# Tuning a minibinder for a cyanobacterial PIN domain protein

The target is a PIN domain-containing protein from Cyanophyceae.

Target sequence: MRLVIDANILVAELIRQRGRELILDPIWELYMPEKQWEESCYELEKRINTMIKKGVFSPSTGQNLLQDSLKLAQTKVTLIPLKFYSDYQTIALTRIPRDPNDWQTVALALSLSASIWTQDQDFFGCGIAIWTTDTLISYLANEC

Starting minibinder sequence: QKLTKKEFEEALKEILAELGISEEDFEKDGPKYPSKIFSLAAQKLPPKQIRQFFQFFNAEIEAQ

Folding the sequences together gives this model.
Amino acid sequence: MRLVIDANILVAELIRQRGRELILDPIWELYMPEKQWEESCYELEKRINTMIKKGVFSPSTGQNLLQDSLKLAQTKVTLIPLKFYSDYQTIALTRIPRDPNDWQTVALALSLSASIWTQDQDFFGCGIAIWTTDTLISYLANEC
Amino acid sequence: QKLTKKEFEEALKEILAELGISEEDFEKDGPKYPSKIFSLAAQKLPPKQIRQFFQFFNAEIEAQ
């Protein structure tokens, strides 16, 4: 299944063992706009540093989690440069009027004929199949 | 499983023909069509080859 993964979802699932197992599943082909990668790295590091500060784990454990999560994401997620989906911007903006800042996710999904993996309700009704983490887990249970 | 450069060139040739873009026009104006070429490649190629196609295609655009 071809999926464009939302940056917020990528960060949330990378922090969790079950989330990393879900991302690694070979049934998915994961894509993301290249423009969202730096934001994803920043948010991941920020959340891990907060967990270190709260004593959830040591600084060394947190840094290992950060590096392992970034390596996993770089291996599994294909980053697509803007020039490969930018022509879809006008169409994408008409599909997601509630949050135009998400147009790149929609534009990439249109270019790939992919579904979107997100928890954001602003994607509902955009005319692209939307999968939540729970519905992807249910999909896996039925594919076996 | 892997896409070879020869297979990339054959796939690109077929995509250009389907879009009505001559090889001459592509060599002259190649950066003008990246979204359409990528979109059609995503429809024609096996999912595992799409990553490699984009890597070859991006390298082609960056060369000229």
């Amino acid at each position: 299944m071809r999926l464009v993964i939302d940056a917020n979802i990528l960060v949330a699932e990378l922090i969790r063992q079950r989330g990393r197992e879900l991302i690694l599943d070979p049934i998915w082909e994961l894509y993301m706009p290249e423009k969202q990668w730096e934001e994803s790295c920043y948010e991941l590091e920020k959340r891990i540093n907060t967990m270190i500060k709260k004593g959830v784990f040591s600084p060394s454990t947190g840094q290992n989690l950060l590096q392992d999560s970034l390596k996993l994401a770089q291996t599994k997620v294909t980053l697509i440069p803007l020039k490969f989906y930018s022509d879809y911007q006008t169409i994408a903006l008409t599909r997601i009027p509630r949050d135009p800042n998400d147009w790149q996710t929609v534009a990439l999904a249109l270019s790939l004929s992919a579904s979107i993996w997100t928890q954001d309700q602003d994607f509902f009704g955009c005319g692209i199949a939307i999968w939540t983490t729970d519905t992807l887990i249910s999909y896996l249970a039925n594919e076996c | 499983q892997k896409l070879t450069k020869k297979e990339f060139e054959e796939a690109l040739k077929e995509i250009l023909a389907e879009l009505g873009i001559s090889e001459e026009d592509f060599e002259k104006d190649g950066p003008k069509y990246p979204s359409k070429i990528f979109s059609l490649a995503a429809q024609k190629l096996p999912p595992k080859q799409i990553r490699q196609f984009f890597q070859f295609f991006n390298a082609e655009i960056e060369a000229q």

Every structure and binding effect described here is computed rather than measured.

## Binder helices 3 and 4 and the loop between them

Q: Binder P34 and S35 lie against target F84, with P34 also touching K83, and S35 touching D87 and hydrogen bonding to the K83 backbone. Does P34Q with S35E strengthen the binder's hold?

A: No, predicted binding gets weaker. The variant cannot be placed reliably on the target. Longer side chains may crowd this spot, though either mutation could be responsible.

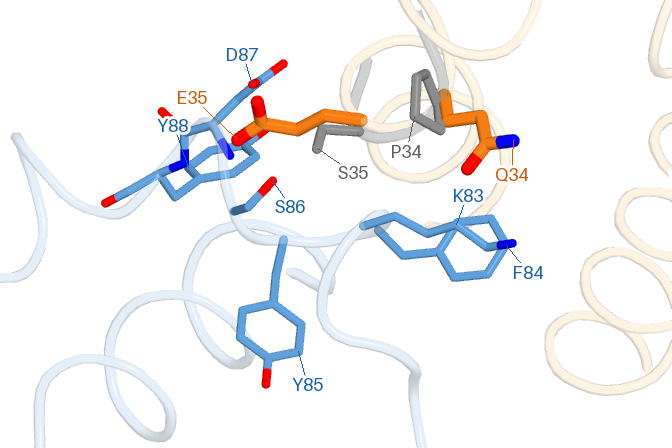
P34Q and S35E are overlaid on the earlier pose near target K83, F84 and D87, with old side chains gray, new ones orange and target residues blue. Throughout, dashed lines are the polar contacts of just the one model drawn; the text follows the consensus of the predictions, so the two can differ.

Q: Binder L45, in the loop, just grazes target R2. How does L45W affect the thermodynamic favourability of binding?

A: It is predicted to go down. No clear binding mode emerges, perhaps because the loop cannot accommodate tryptophan.

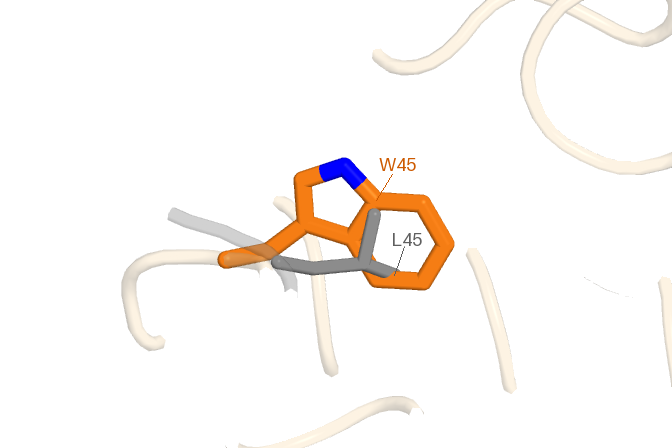
L45W is overlaid on the earlier pose, with no target residue close enough to draw.

Q: Binder F38 nestles among target I80, F84 and L112, while binder E62 brushes target K83. Should F38I with E62R bind worse than the baseline?

A: Yes, it is expected to. Its position on the target is uncertain, so contacts cannot explain the loss.

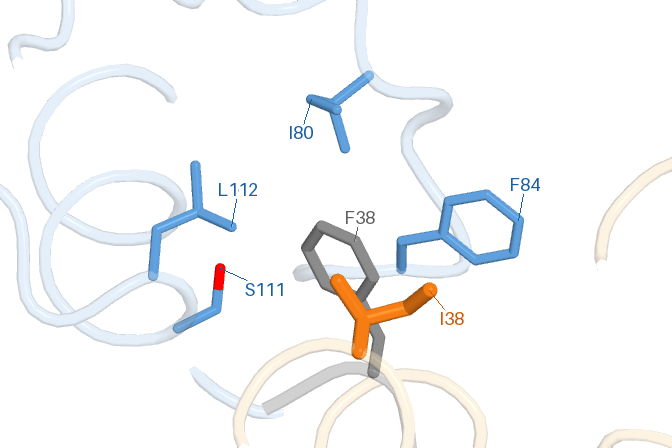
F38I is shown with target I80, F84 and L112.

Q: Binder S35 bonds to the target's K83 backbone, L45 grazes its R2, and F54 covers its I80, P81 and F84. Would a variant with S35N, L45P and F54M be preferred over the baseline?

A: No, the baseline is predicted to bind better. The variant finds no dependable fit. Proline might strain the loop, or methionine might cover the hydrophobic patch less well than a ring.

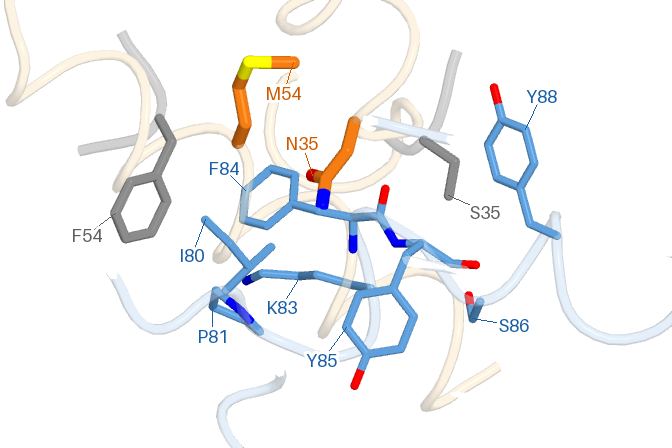
S35N and F54M are overlaid on the earlier pose near target I80, P81, K83 and F84.

Q: Binder S35 sits against target F84 and D87 and bonds to the K83 backbone. Does S35V alone strengthen binding?

A: No, modelled binding weakens, and the placement becomes unreliable. Like glutamate and asparagine, valine is larger than serine, which suggests a site suited to a small, polar residue.

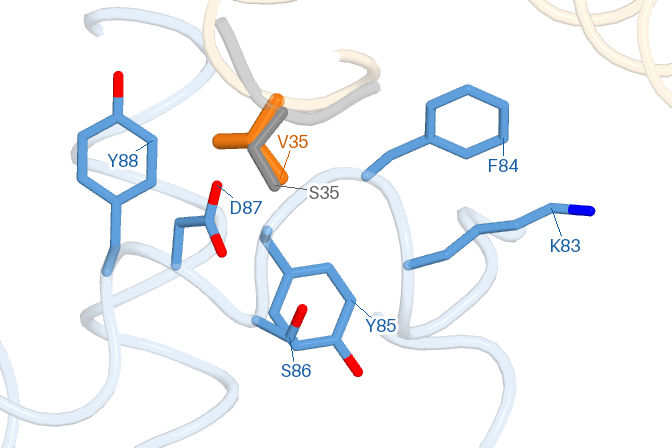
S35V is overlaid on the earlier pose near target K83, F84 and D87.

Q: Binder P34 touches target K83 and F84, and binder R51 hydrogen bonds to target T78 and the T75 backbone. How do P34Q and R51Y affect the favourability of binding?

A: Computed favourability falls, with no well-defined complex. Tyrosine probably cannot reproduce arginine's hydrogen bonds, but P34Q may contribute too.

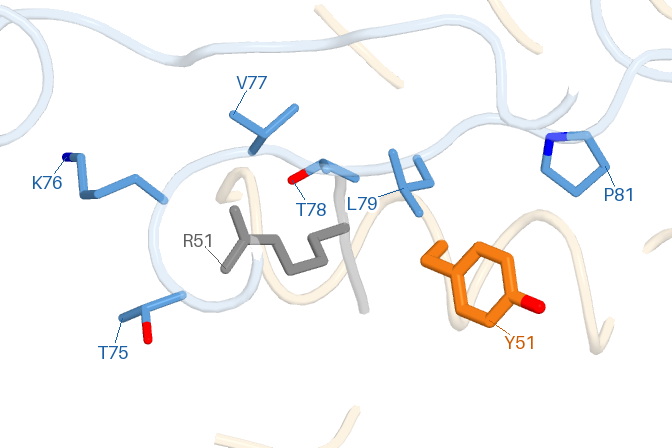
R51Y is shown with target T75 and T78.

Q: Binder F38 meets target I80, F84 and L112, and binder P47 rests on target E29. Should F38Y with P47V bind worse than the baseline?

A: Yes, the prediction is worse, and it gives no trustworthy contacts. Burying tyrosine's hydroxyl among hydrophobic residues could be costly, although the two effects cannot be separated.

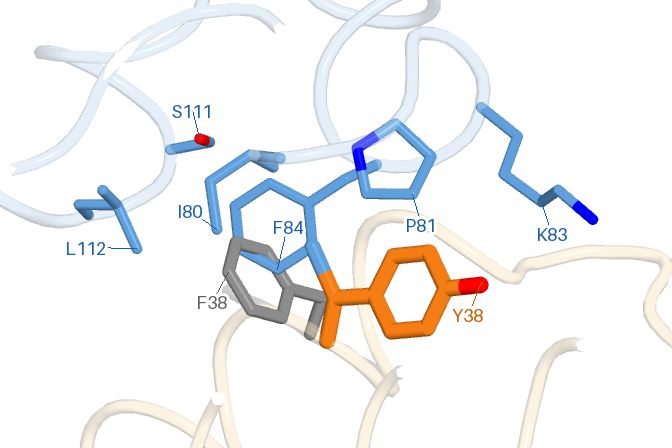
F38Y is shown with target I80, F84 and L112.

Q: Binder P47 leans on target E29 from the start of helix 4. Would P47S be preferred over the baseline?

A: Yes, it is predicted to bind far better, and it becomes the baseline. S47 lies against target R2 and hydrogen bonds to it. The binder's L45 backbone also bonds to R2, its I50 contacts R2, and its R51 backbone bonds to target Y31.

Serine supplies a hydroxyl that proline lacks and may let this corner settle around the arginine. That apparently outweighs the loss of hydrogen bonds from binder S39 to the target's S111 backbone and from binder N58 to target K83.

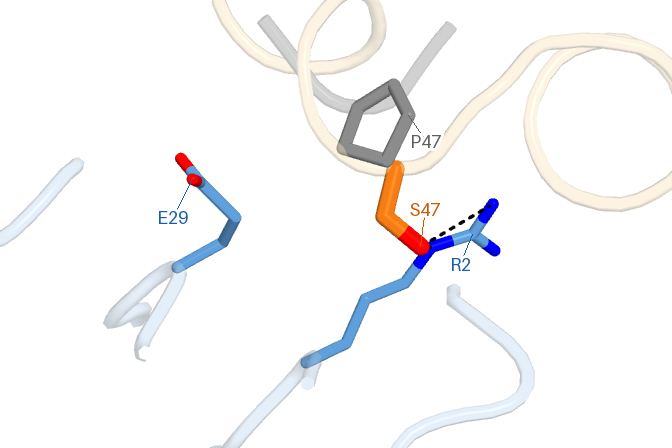
P47S is shown with target R2 and E29.

## Around target S113 and F84

Q: Binder Q43 only skims target S113, and binder F57 rests on target F84. Does Q43R with F57L strengthen the binder's hold?

A: Yes, predicted binding strengthens, and both mutations carry forward. R43 hydrogen bonds to target S113 and the backbone of L110 and S111, while L57 keeps the F84 contact. Arginine's reach and hydrogen bond donors plausibly suit the carbonyls at this helix end, though neither mutation is tested alone.

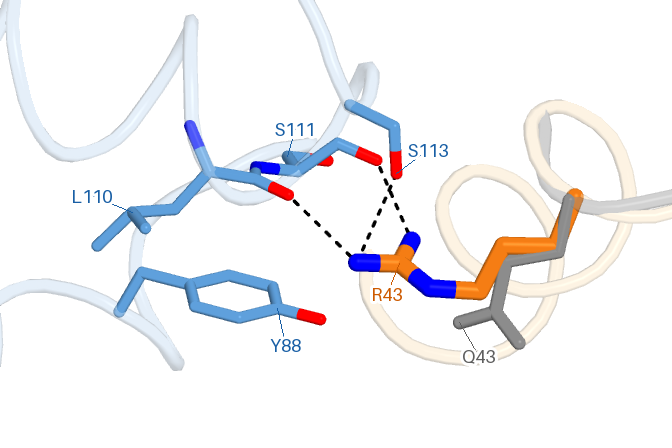
Q43R is shown with target L110, S111 and S113.

Q: Binder R43 bonds to target L110, S111 and S113, and binder N58 touches target F84. How do R43T and N58F affect the favourability of binding?

A: It is predicted to drop sharply. F58 contacts target I80, P81 and F84, but T43 has no lasting partner. Despite some new contacts elsewhere, the backbone bonds from binder S35 to target K83 and from binder L45 to target R2 disappear. Threonine is probably too short, and the added ring may shift the binder.

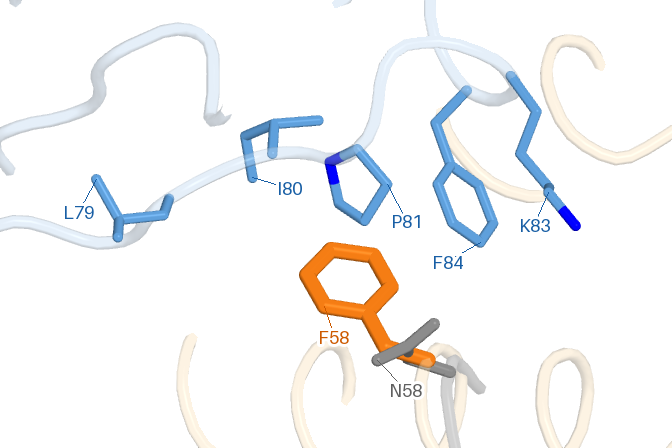
N58F is shown with target I80, P81 and F84.

Q: Binder P34, F38 and N58 all touch target F84, with P34 also meeting K83 and F38 meeting I80 and L112. Should a variant with P34A, F38L and N58E bind worse than the baseline?

A: No, it is expected to bind better, and it becomes the baseline. A34 keeps proline's contacts, L38 keeps F84 and L112, and binder K36 gains a salt bridge to target D87. E58 still touches F84 but sits near the like charge of target E34. The smaller residues may seat helix 3 more comfortably, but the credit belongs to the trio.

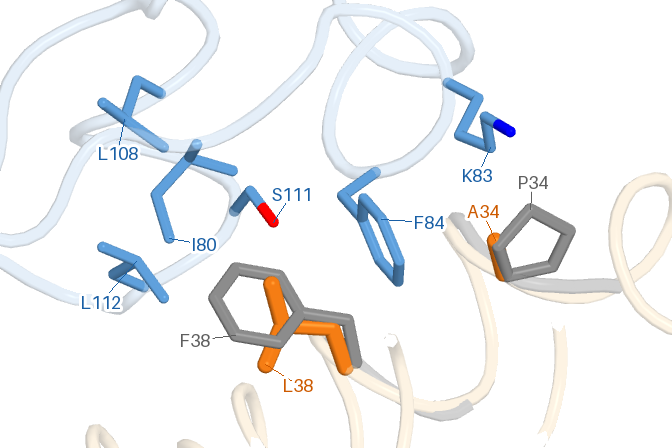
P34A and F38L are shown with target I80, K83, F84 and L112.

## Target R2, Y88 and the I80 patch

Q: Binder A34 touches target K83 and F84, and binder S47 bonds to target R2. Would A34E with S47R be preferred over the baseline?

A: No, the baseline is predicted to bind far better. The variant has no convincing placement. Its new arginine may repel target R2, and glutamate may be too large beside F84.

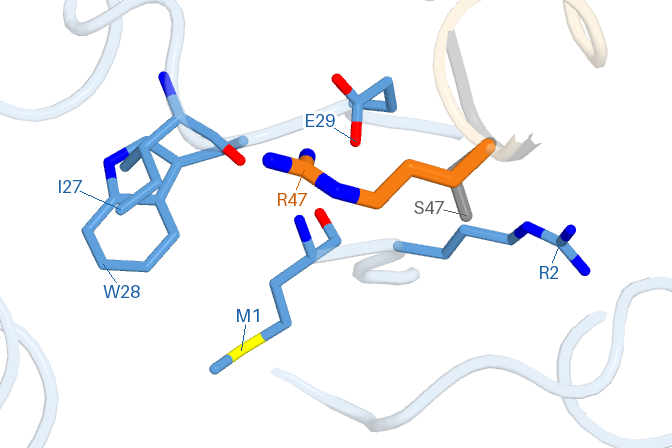
S47R is overlaid on the earlier pose near target R2 and E29.

Q: Binder S39 lies against target Y88 and hydrogen bonds to it. Does S39D strengthen binding?

A: No, computed binding gets weaker. D39 keeps both interactions, but binder S35 loses its backbone bond to target K83. The larger, charged side chain may nudge helix 3, although the local contacts show no clear cause.

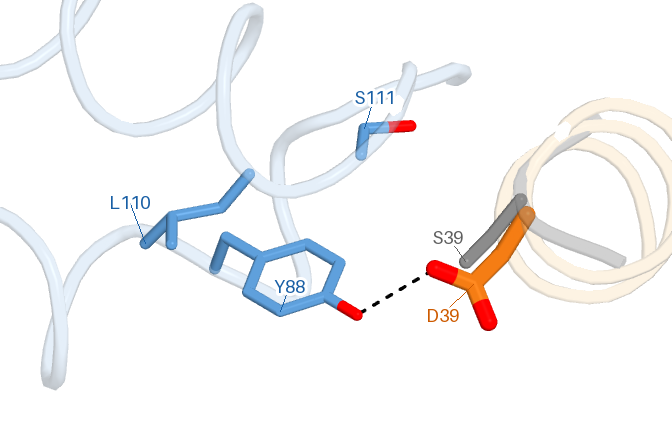
S39D is shown with target Y88, L110 and S111.

Q: Binder A34 touches target K83 and F84. Binder A42 touches target L112 and bonds through its backbone to R2, and binder F54 covers target T78, I80, P81 and F84. How do A34E, A42S and F54V affect the favourability of binding?

A: Predicted favourability falls steeply, leaving no reliable complex. Making two small nonpolar residues polar while shrinking a large one probably undermines the packing.

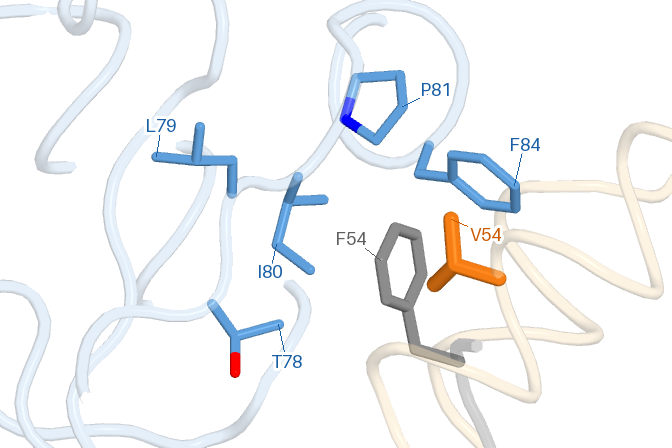
F54V is shown with target T78, I80, P81 and F84.

Q: Binder I50 now only brushes target R2, Y31 and L112. Binder F54 covers the target's I80 patch, and binder E58 touches target F84 near target E34. Should a variant with I50K, F54I and E58G bind worse than the baseline?

A: Yes, it is expected to bind far worse. K50 forms a salt bridge with target E29 but approaches the positive R2. I54 retains only I80, and G58 hardly reaches F84. Helix 3 gains some hydrogen bonds but loses those from S35 to the target backbone, along with the K36 salt bridge. Reduced packing and charge repulsion may both contribute.

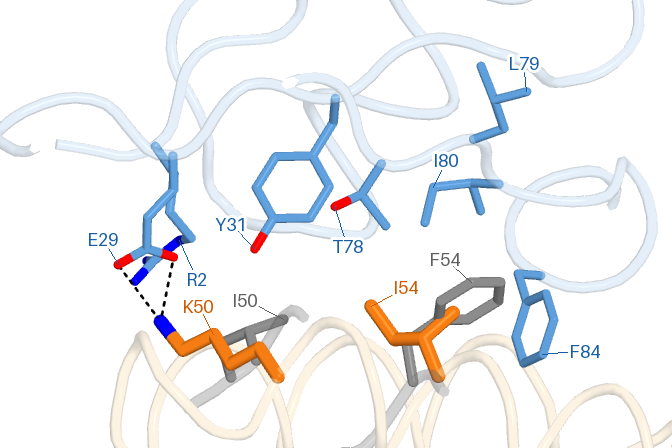
I50K and F54I are shown with target R2, E29, I80 and F84.

Q: Binder A34 touches target K83 and F84, binder S39 bonds to target Y88, and binder K48 grazes target E29. Would a variant with A34D, S39E and K48R be preferred over the baseline?

A: No, the baseline's modelled binding is far better. The variant's binding mode is unresolved. One possibility is that the two new acids are unwelcome near target F84 and the negative D87.

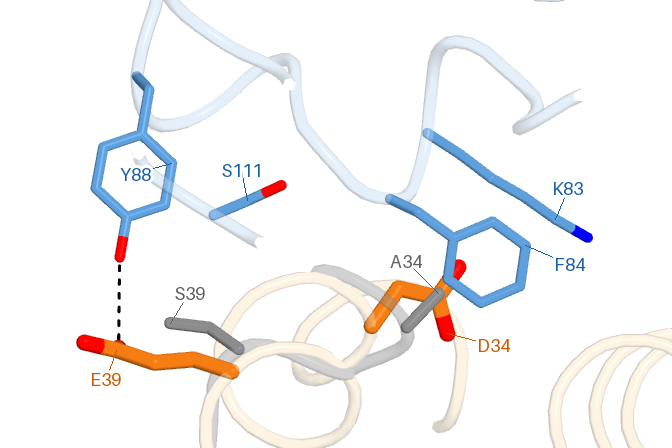
A34D and S39E are shown with target K83, F84, Y88 and S111.

Q: Binder F54 spans target T78, I80, P81 and F84. Does F54V alone strengthen the binder's hold?

A: No, predicted binding gets far weaker. V54 reaches only I80 and F84. Binder K36, R51 and I61 lose their respective links to target D87, Y31 and F84. New contacts, including a salt bridge from binder E58 to target K83, do not compensate. The broad ring probably both fills this patch and steadies the surrounding interface.

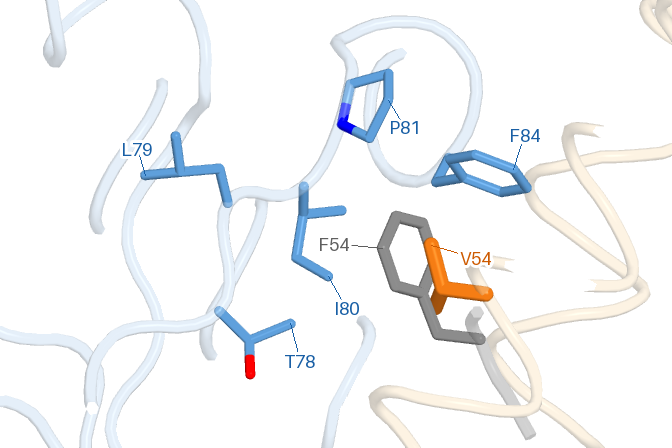
F54V is shown beside target T78, I80, P81 and F84.

## What this target wants from a binder

The best design carries P34A, F38L, Q43R, P47S, F57L and N58E. It is predicted to bind far better than the start, with a confidently modelled interface.

Final sequence: QKLTKKEFEEALKEILAELGISEEDFEKDGPKYASKILSLAARKLPSKQIRQFFQFLEAEIEAQ

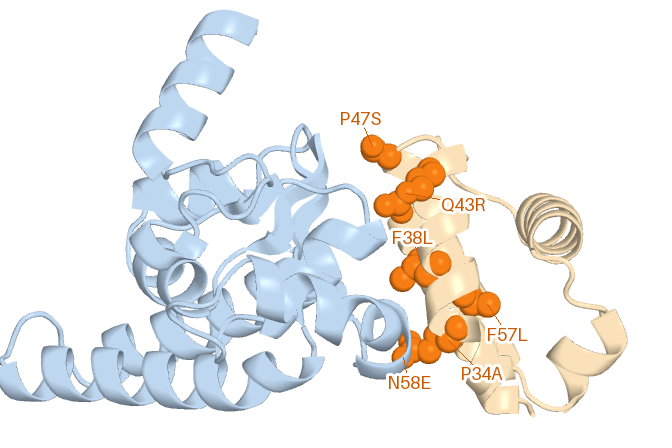
The final complex shows the target in pale blue and the binder in pale orange, with side chains that differ from the start as orange spheres.

The predictions favor a hydrophobic centre around target F84, supplied by binder A34, L38, F54, L57 and I61. The evidence is strongest for phenylalanine at binder position 54: every variant replacing it fares worse, and valine alone costs a great deal. Binder L38 and A42 extend this packing to target L112.

Around that centre, they favor well-placed polar groups. Serine at binder position 47 engages target R2 and gives the only gain traced to a single mutation. Serine also suits binder positions 35 and 39, facing the target's K83 backbone and Y88. Long basic side chains serve the edges: binder R43 reaches the target backbone at L110 and S111, R51 reaches it at T75, and K36 pairs with target D87.

The predictions disfavor valine at binder position 35, aspartate at 39 and tryptophan at 45. Less certainly, since these mutations come in combinations, they also argue against glutamine or an acid at binder position 34, and against positive charge at 47 or 50, next to target R2.